Researcher: The surface this nanobody covers is a mostly helical patch, with adjoining loops, on a DUF6626 family protein from Rhodobacterales.

The target sequence, possibly a single domain, is MTLLQKTADKLIEHGLTENYRDFSRRYCKRTENYYYRQAYHNRDFSTGALLNCIVTIRRANSHYDRFATIFETEIDELGKLEMELSTELGSGPIDFRPAA

The starting nanobody is QVQLQESGGGLVQPGGSLRLSCAASGSLSNYNFMGWYRQAPGKQREPVAISRKRGPPRYAEPVKGRFTISRDNAQNKVYLQMNSLKPEDTAVYYCWLPDQRTFEDSWGQGTQVTVSS

Predicted starting complex, target first:
């Protein structure tokens, strides 16, 4: 199972995204068919999509954290995904460290 | 952004019932979460109930078994049935739509619920 598939499935399971098309657009910042194209070719995240997904997960976490009592499960899952995706990003050849 | 209008608040005796309604100005089909918050005098706004597109609704502990959230997709409305009301349920009740797509939330103006002898 690719990290792309795991991430999409977890976000859908918790209602944080609607479906794979919404995941492709909103989390990956790609066309709605991005997930299906990557799955068809047995590919994981591109580096750009991985970064976009991490940023979007951080925004989602910040959004739901204001309502932490009622979104405890969603916040926990977002934190786990962010950690996993950030680990994957850090193992690549590209340095995405923020300027400041 | 979707505009929200609450109704159904009022004055009721302890043990009574009220049904709050939230009308949305547009389709609710894009919202995975929709719910109710309340704010009692001198207190912070607190969650009451949330309806989820996937899975059972969630309730704050003080209202479990007494309140029921429901949704009418055809009419773009969210409801809160409040039974066995207590004086501690006295608050302004807000309809609330957290948008998972934009990470913005929409709030209604609120409706006053007063439970008093």
């Amino acid at each position: 199972m690719t990290l792309l598939q795991k991430t999409a499935d977890k976000l859908i399971e918790h209602g944080l995204t609607e479906n794979y098309r919404d995941f492709s657009r909103r989390y990956c910042k790609r066309t709605e068919n991005y997930y299906y194209r990557q799955a068809y070719h047995n590919r994981d995240f591109s580096t750009g999509a991985l970064l976009n997904c991490i940023v979007t997960i951080r925004r989602a976490n910040s959004h739901y954290d204001r309502f932490a009592t009622i979104f405890e499960t969603e916040i926990d899952e977002l934190g786990k995904l962010e950690m996993e995706l950030s680990t994957e990003l850090g193992s690549g050849p590209i340095d995405f460290r923020p300027a400041a | 952004q979707v505009q929200l209008q609450e109704s159904g608040g009022g004055l009721v005796q302890p043990g009574g019932s009220l049904r709050l309604s939230c009308a949305a100005s547009g389709s609710l089909s894009n919202y995975n979460f929709m719910g109710w918050y309340r704010q009692a005098p001198g207190k912070q706004r607190e969650p009451v109930a949330i309806s989820r597109k996937r899975g059972p609704p969630r309730y704050a502990e003080p209202v479990k078994g007494r309140f029921t959230i429901s949704r009418d997709n055809a009419q773009n409305k969210v409801y809160l049935q409040m039974n066995s009301l207590k004086p501690e349920d006295t608050a302004v009740y807000y309809c609330w739509l957290p948008d998972q797509r934009t990470f913005e939330d929409s709030w209604g103006q609120g409706t006053q619920v007063t439970v008093s002898s």

How do they meet?

Modeller: Numbering runs sequentially along each chain, not by an antibody scheme. The target's F67, I70 and F71 form a hydrophobic patch, covered by the binder's F33, Y37, P47, I50, W96 and W107. The binder's F103 lies against the target's T56, R59, A60 and H63, while the target's E18, R66 and E74 form salt bridges. All structures and binding changes here are computed, with no measurement to confirm them.

Researcher: What does R58H, in the binder's CDR2, do?

Modeller: It is predicted to improve binding, and becomes the incumbent, the design to beat. R58 has a salt bridge with the target's E74 and a hydrogen bond to the I70 backbone. H58 instead rests against I70 and bonds to the T69 backbone, while the binder's R52 takes over the I70 bond. A compact ring may suit the edge of this hydrophobic patch better than a long, charged chain.

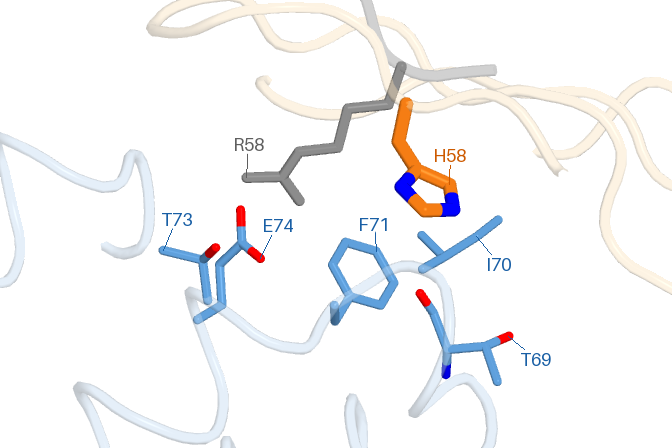
R58H near the target's T69, I70 and E74, with the old side chain gray, the new one orange and target residues blue. Throughout, dashed lines are the polar contacts of just the one model drawn; the discussion ignores those that don't recur across predictions.

Researcher: And N32Y, in CDR1?

Modeller: That candidate is predicted to bind far worse. N32 sits against the target's G15 and hydrogen-bonds to its backbone. With tyrosine, the complex has no reliable placement, so I can only infer that the large ring fits poorly beside this loop.

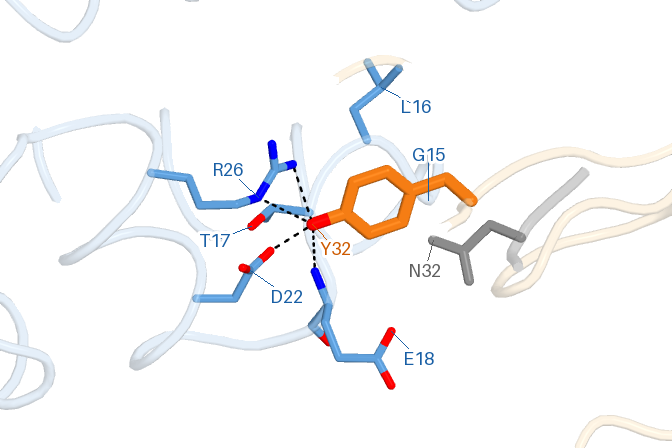
N32Y beside the target's G15, L16, T17 and E18.

Researcher: What about N32T with F33D?

Modeller: The calculation strongly disfavors the pair, and no dependable binding mode emerges. Besides altering the contact with the target's G15, it removes the ring that touches G15, Y64, F71 and E74. Aspartate among aromatic rings and beside a glutamate is plausibly costly, but neither replacement is isolated.

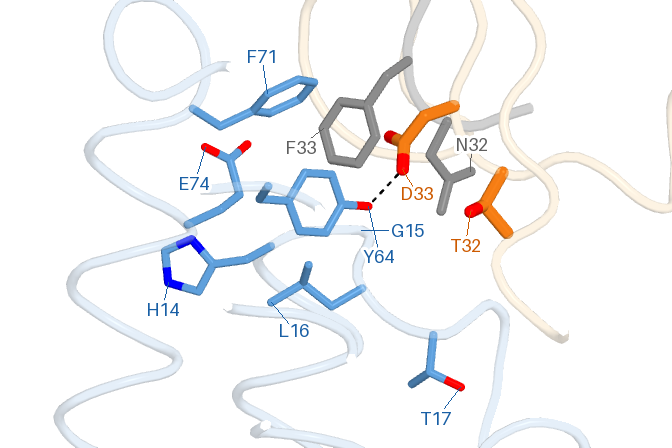
N32T and F33D with the target's G15, Y64, F71 and E74.

Researcher: How do D99N and F103H fare together in CDR3?

Modeller: They are expected to reduce affinity sharply. D99 only grazes the target's H63, whereas F103 lies along T56, R59, A60 and H63, with a backbone hydrogen bond to H63. The candidate's orientation is uncertain. Smaller, more polar histidine may cover that surface poorly, though D99N could contribute.

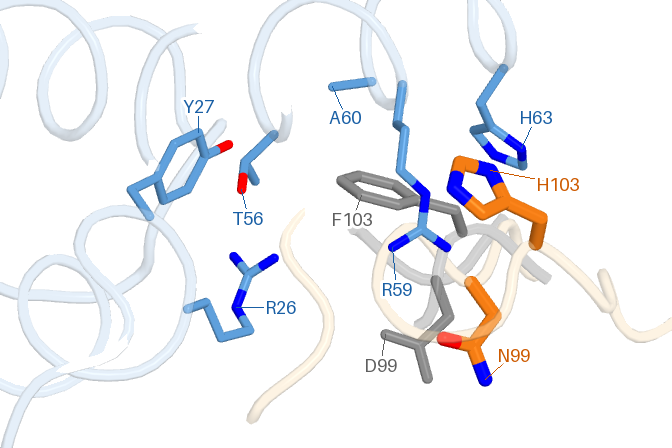
D99N and F103H near the target's T56, R59, A60 and H63.

Researcher: What happens with N32L?

Modeller: The modelled interface deteriorates greatly. Leucine cannot make asparagine's hydrogen bond to the target's G15, and touches L16, T17 and E18 instead. The binder's Q100 gains contact with R26, but F33 loses G15 and E74, and R101 loses its backbone bond to R26. In this setting, the new contacts apparently fail to repay those losses.

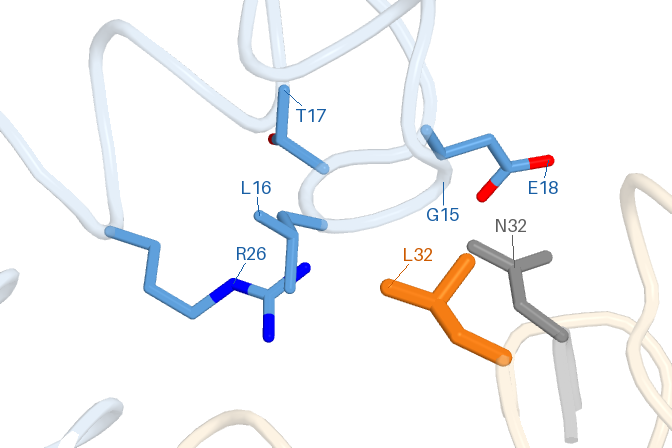
N32L beside the target's G15, L16, T17 and E18.

Researcher: And R54Y, in CDR2, with F103W?

Modeller: Together they are predicted to impair binding severely, leaving no trustworthy pose. R54 touches the target's I12 and E13 and hydrogen-bonds to the I12 backbone. Tyrosine might lose that bond, and tryptophan might be too bulky for the site of F103. Either could be responsible.

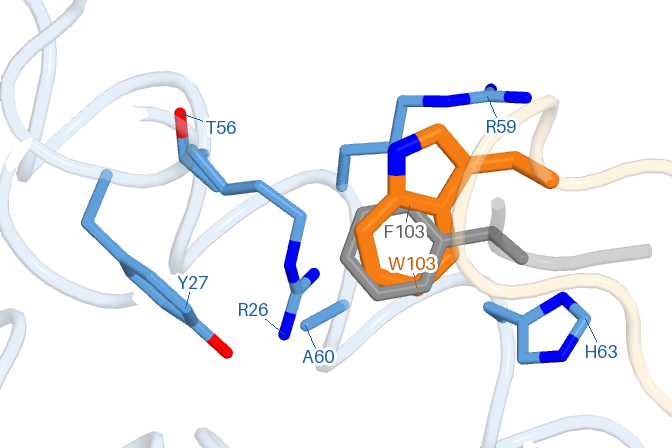
F103W against the target's T56, R59, A60 and H63.

Researcher: What does F103S do?

Modeller: It is predicted to bind much worse, with no convincing docked arrangement. This single replacement shows that the side chain matters. Serine could still offer a backbone bond to the target's H63, but is probably too small to cover A60 and the nonpolar parts of T56 and R59.

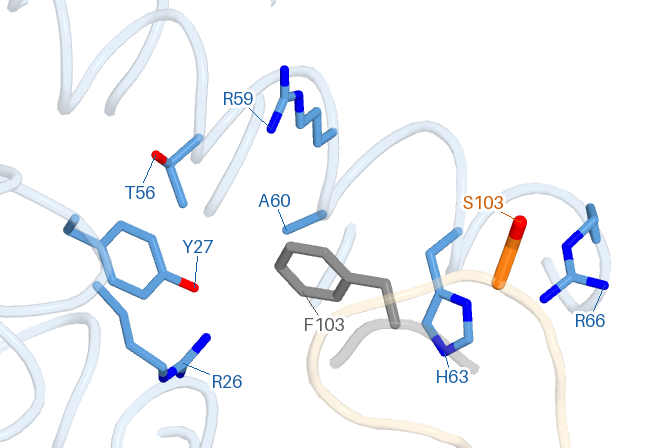
F103S, laid onto the earlier design's pose, near the target's T56, R59, A60 and H63.

Researcher: How about P98N, in CDR3?

Modeller: This is heavily disfavored by the calculation, which cannot place the binder with confidence. P98 rests on the target's F71. Asparagine puts a polar group by that ring and frees a backbone that proline restrains, which may unsettle CDR3.

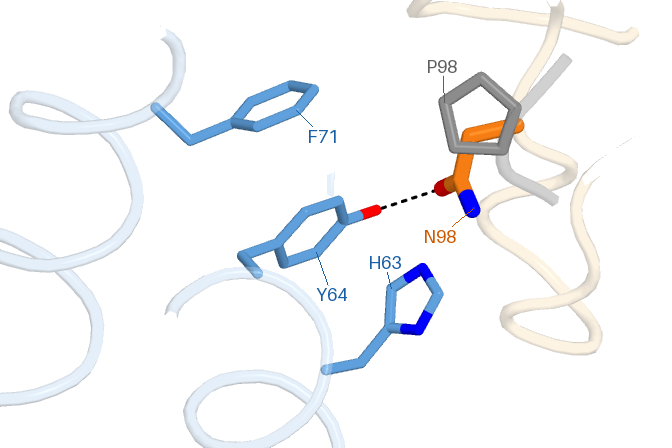
P98N near the target's H63, Y64 and F71.

Researcher: And Q100D, in the same loop?

Modeller: It is expected to reduce affinity. Q100 hydrogen-bonds to the target's E18 and, through its backbone, to R26. D100 lies against Y64 instead. The binder's N32 and F33 also lose interactions with G15, and R101 loses its backbone bond to R26. Aspartate is shorter and negative, so it is probably a poor partner for E18.

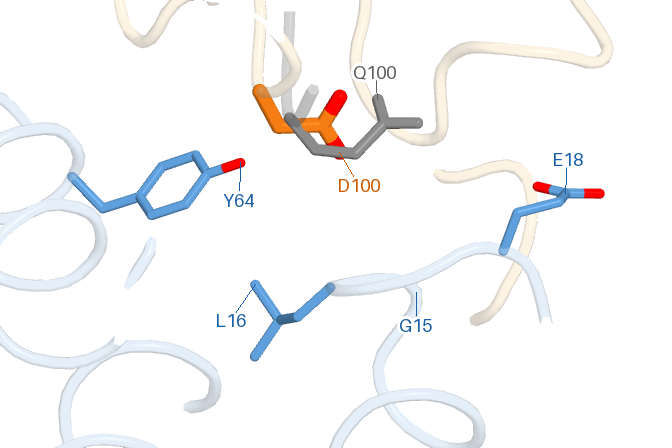
Q100D with the target's E18 and Y64.

Researcher: What comes of N30A, in CDR1?

Modeller: Predicted binding is essentially unchanged, so the incumbent stays. N30 merely brushes the target's E18, and alanine makes no consistent contact. This side chain seems to contribute little.

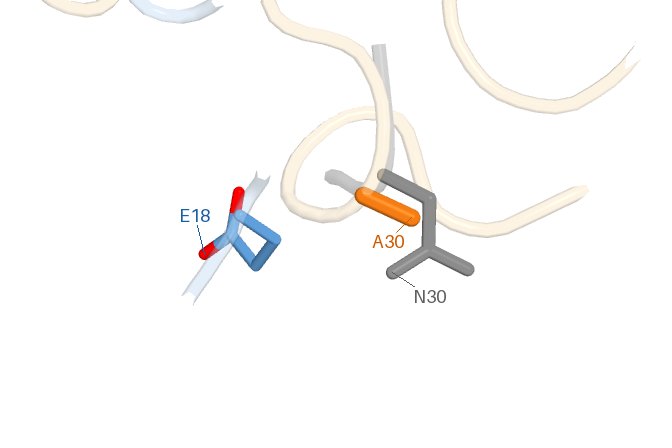
N30A near the target's E18.

Researcher: What about P98L?

Modeller: The modelled interface deteriorates. Leucine reaches the target's Y64 and F67 as well as F71, and the binder's F103 gains contacts with Y64 and R66. However, N32 shifts its hydrogen bond from G15 to H14, F33 leaves G15, and Q100 loses its backbone bond to R26. Since both a polar and a hydrophobic replacement fall short, proline's hold on the loop shape may be what counts.

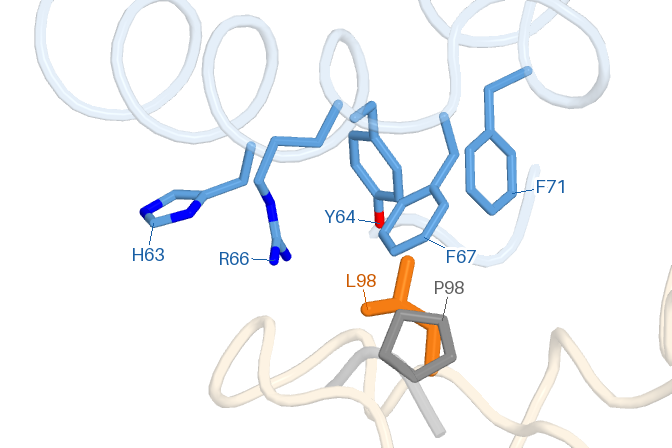
P98L against the target's Y64, F67 and F71.

Researcher: And I50V, in CDR2?

Modeller: The calculation sees no real difference, and it is not carried forward. The shorter valine keeps the target's I70 but no longer reaches F71, while the binder's R54 gains a hydrogen bond to the E18 backbone. Contact with F71 from this position appears dispensable.

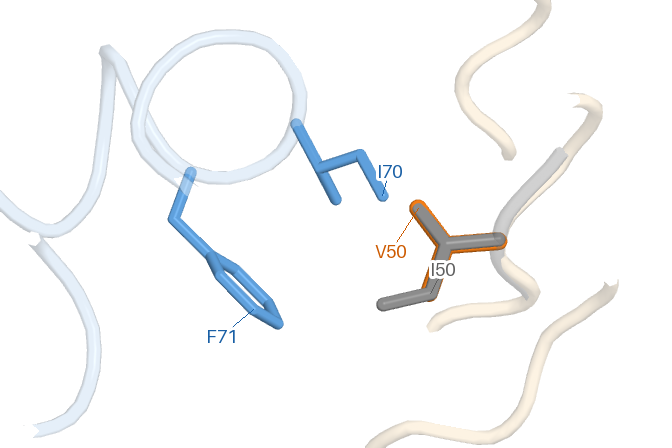
I50V beside the target's I70 and F71.

Researcher: How does R54Y fare with Q100F?

Modeller: That candidate is predicted to bind far worse. Y54 loses the bond to the target's I12 and only skims its surroundings. F100 abandons the E18 and R26 bonds to nestle among L16, Y64, F71, E74 and L78. The binder's P98 and D99 gain contacts with Y64, but F33 loses it, and the R101 bond to R26 and the D105 salt bridge to R66 disappear. The new ring may displace existing interactions, though its effect cannot be separated from that of R54Y.

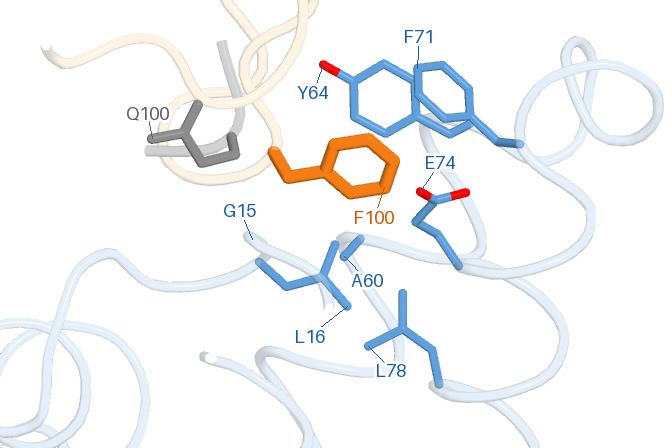
Q100F among the target's L16, Y64, F71, E74 and L78.

Researcher: What about N32L together with R101Y, in CDR3?

Modeller: The pair is expected to enhance affinity, and both replacements join R58H in the incumbent. L32 trades the target's G15 for L16 and T17. Y101 stays against R26, without the backbone bond. The binder's K53 and R54 gain contacts with E18, and R54 with G15, while F33 loses G15 and E74 and Q100 loses its bond to R26.

N32L alone is strongly disfavored on the same background, so R101Y makes the difference here. Tyrosine may relieve repulsion between the arginines and offer the target's R26 an aromatic face. No candidate carries R101Y alone, so whether leucine helps is unknown.

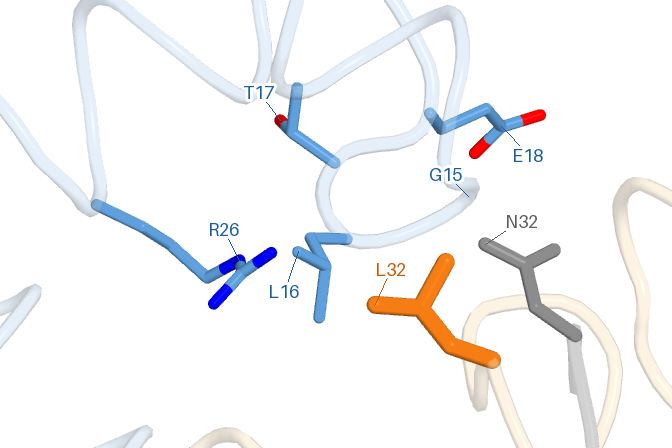
N32L near the target's L16, T17, E18 and R26.

Researcher: And I50V with P98V?

Modeller: They are predicted to impair binding greatly, and the complex no longer settles reliably. In the incumbent, I50 touches the target's I70 and F71, and P98 touches H63 and F71. I50V is neutral on the earlier background and the other P98 replacements are disfavored, so I suspect the lost proline, although P98V is not isolated.

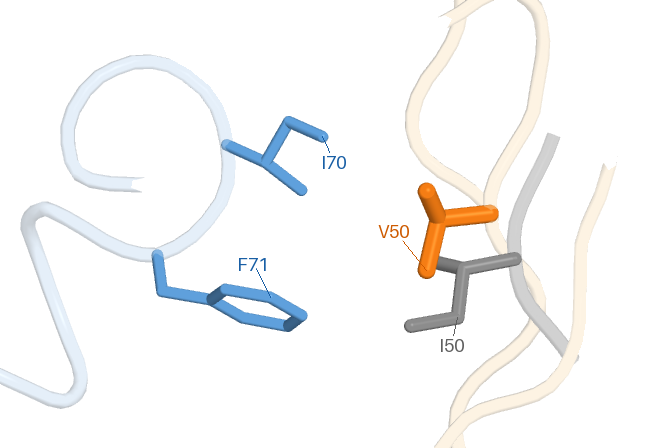
I50V next to the target's I70 and F71.

Researcher: What does D105T do in CDR3?

Modeller: The modelled interface improves greatly, making this the incumbent. Threonine gives up the salt bridge with the target's R66 but stays against F67. The binder's D99 gains a backbone hydrogen bond to H63, and I50 loses F71. A neutral side chain with a methyl group may suit F67 better than a carboxylate, but the contacts do not fully explain so large a gain.

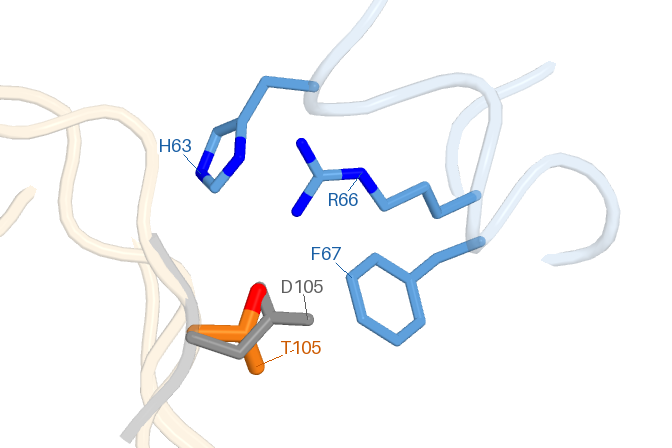
D105T with the target's H63, R66 and F67.

Researcher: Which design is best overall?

Modeller: The one carrying N32L, R58H, R101Y and D105T. It is predicted to bind far better than the start, with a confidently modelled interface.

Its sequence is QVQLQESGGGLVQPGGSLRLSCAASGSLSNYLFMGWYRQAPGKQREPVAISRKRGPPHYAEPVKGRFTISRDNAQNKVYLQMNSLKPEDTAVYYCWLPDQYTFETSWGQGTQVTVSS

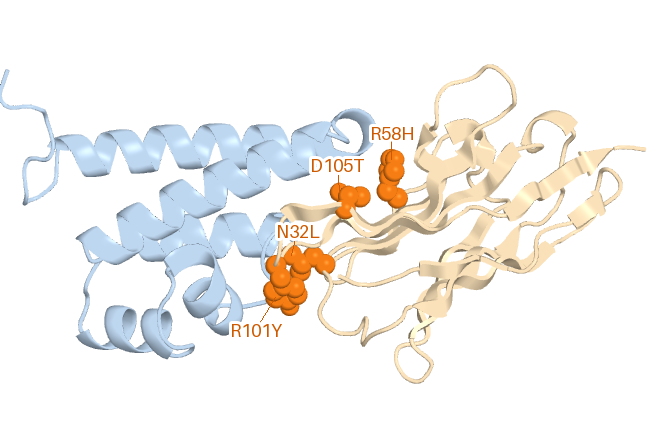
The final complex, with the target pale blue, the binder pale orange and side chains that differ from the start as orange spheres.

Researcher: So what does this target want from a binder?

Modeller: The predictions favor aromatic and aliphatic cover over the target's F67, I70 and F71, supplied by the binder's F33, Y37, P47, I50, W96 and W107. They favor phenylalanine at binder position 103, against the target's R59, A60 and H63, and proline at 98. At the edges, the preferred design uses R52 opposite the target's E74, K53 and R54 near E18, and Q100 and Y101 against R26. Histidine at 58 and threonine at 105 are preferred to the original charged residues, so a salt bridge is not always worth keeping.

The predictions argue against replacing P98, shrinking F103, putting aspartate at 100 or tyrosine at 32, and using L32 without Y101. Extra hydrophobic contacts are a poor guide when they come at the cost of neighboring interactions.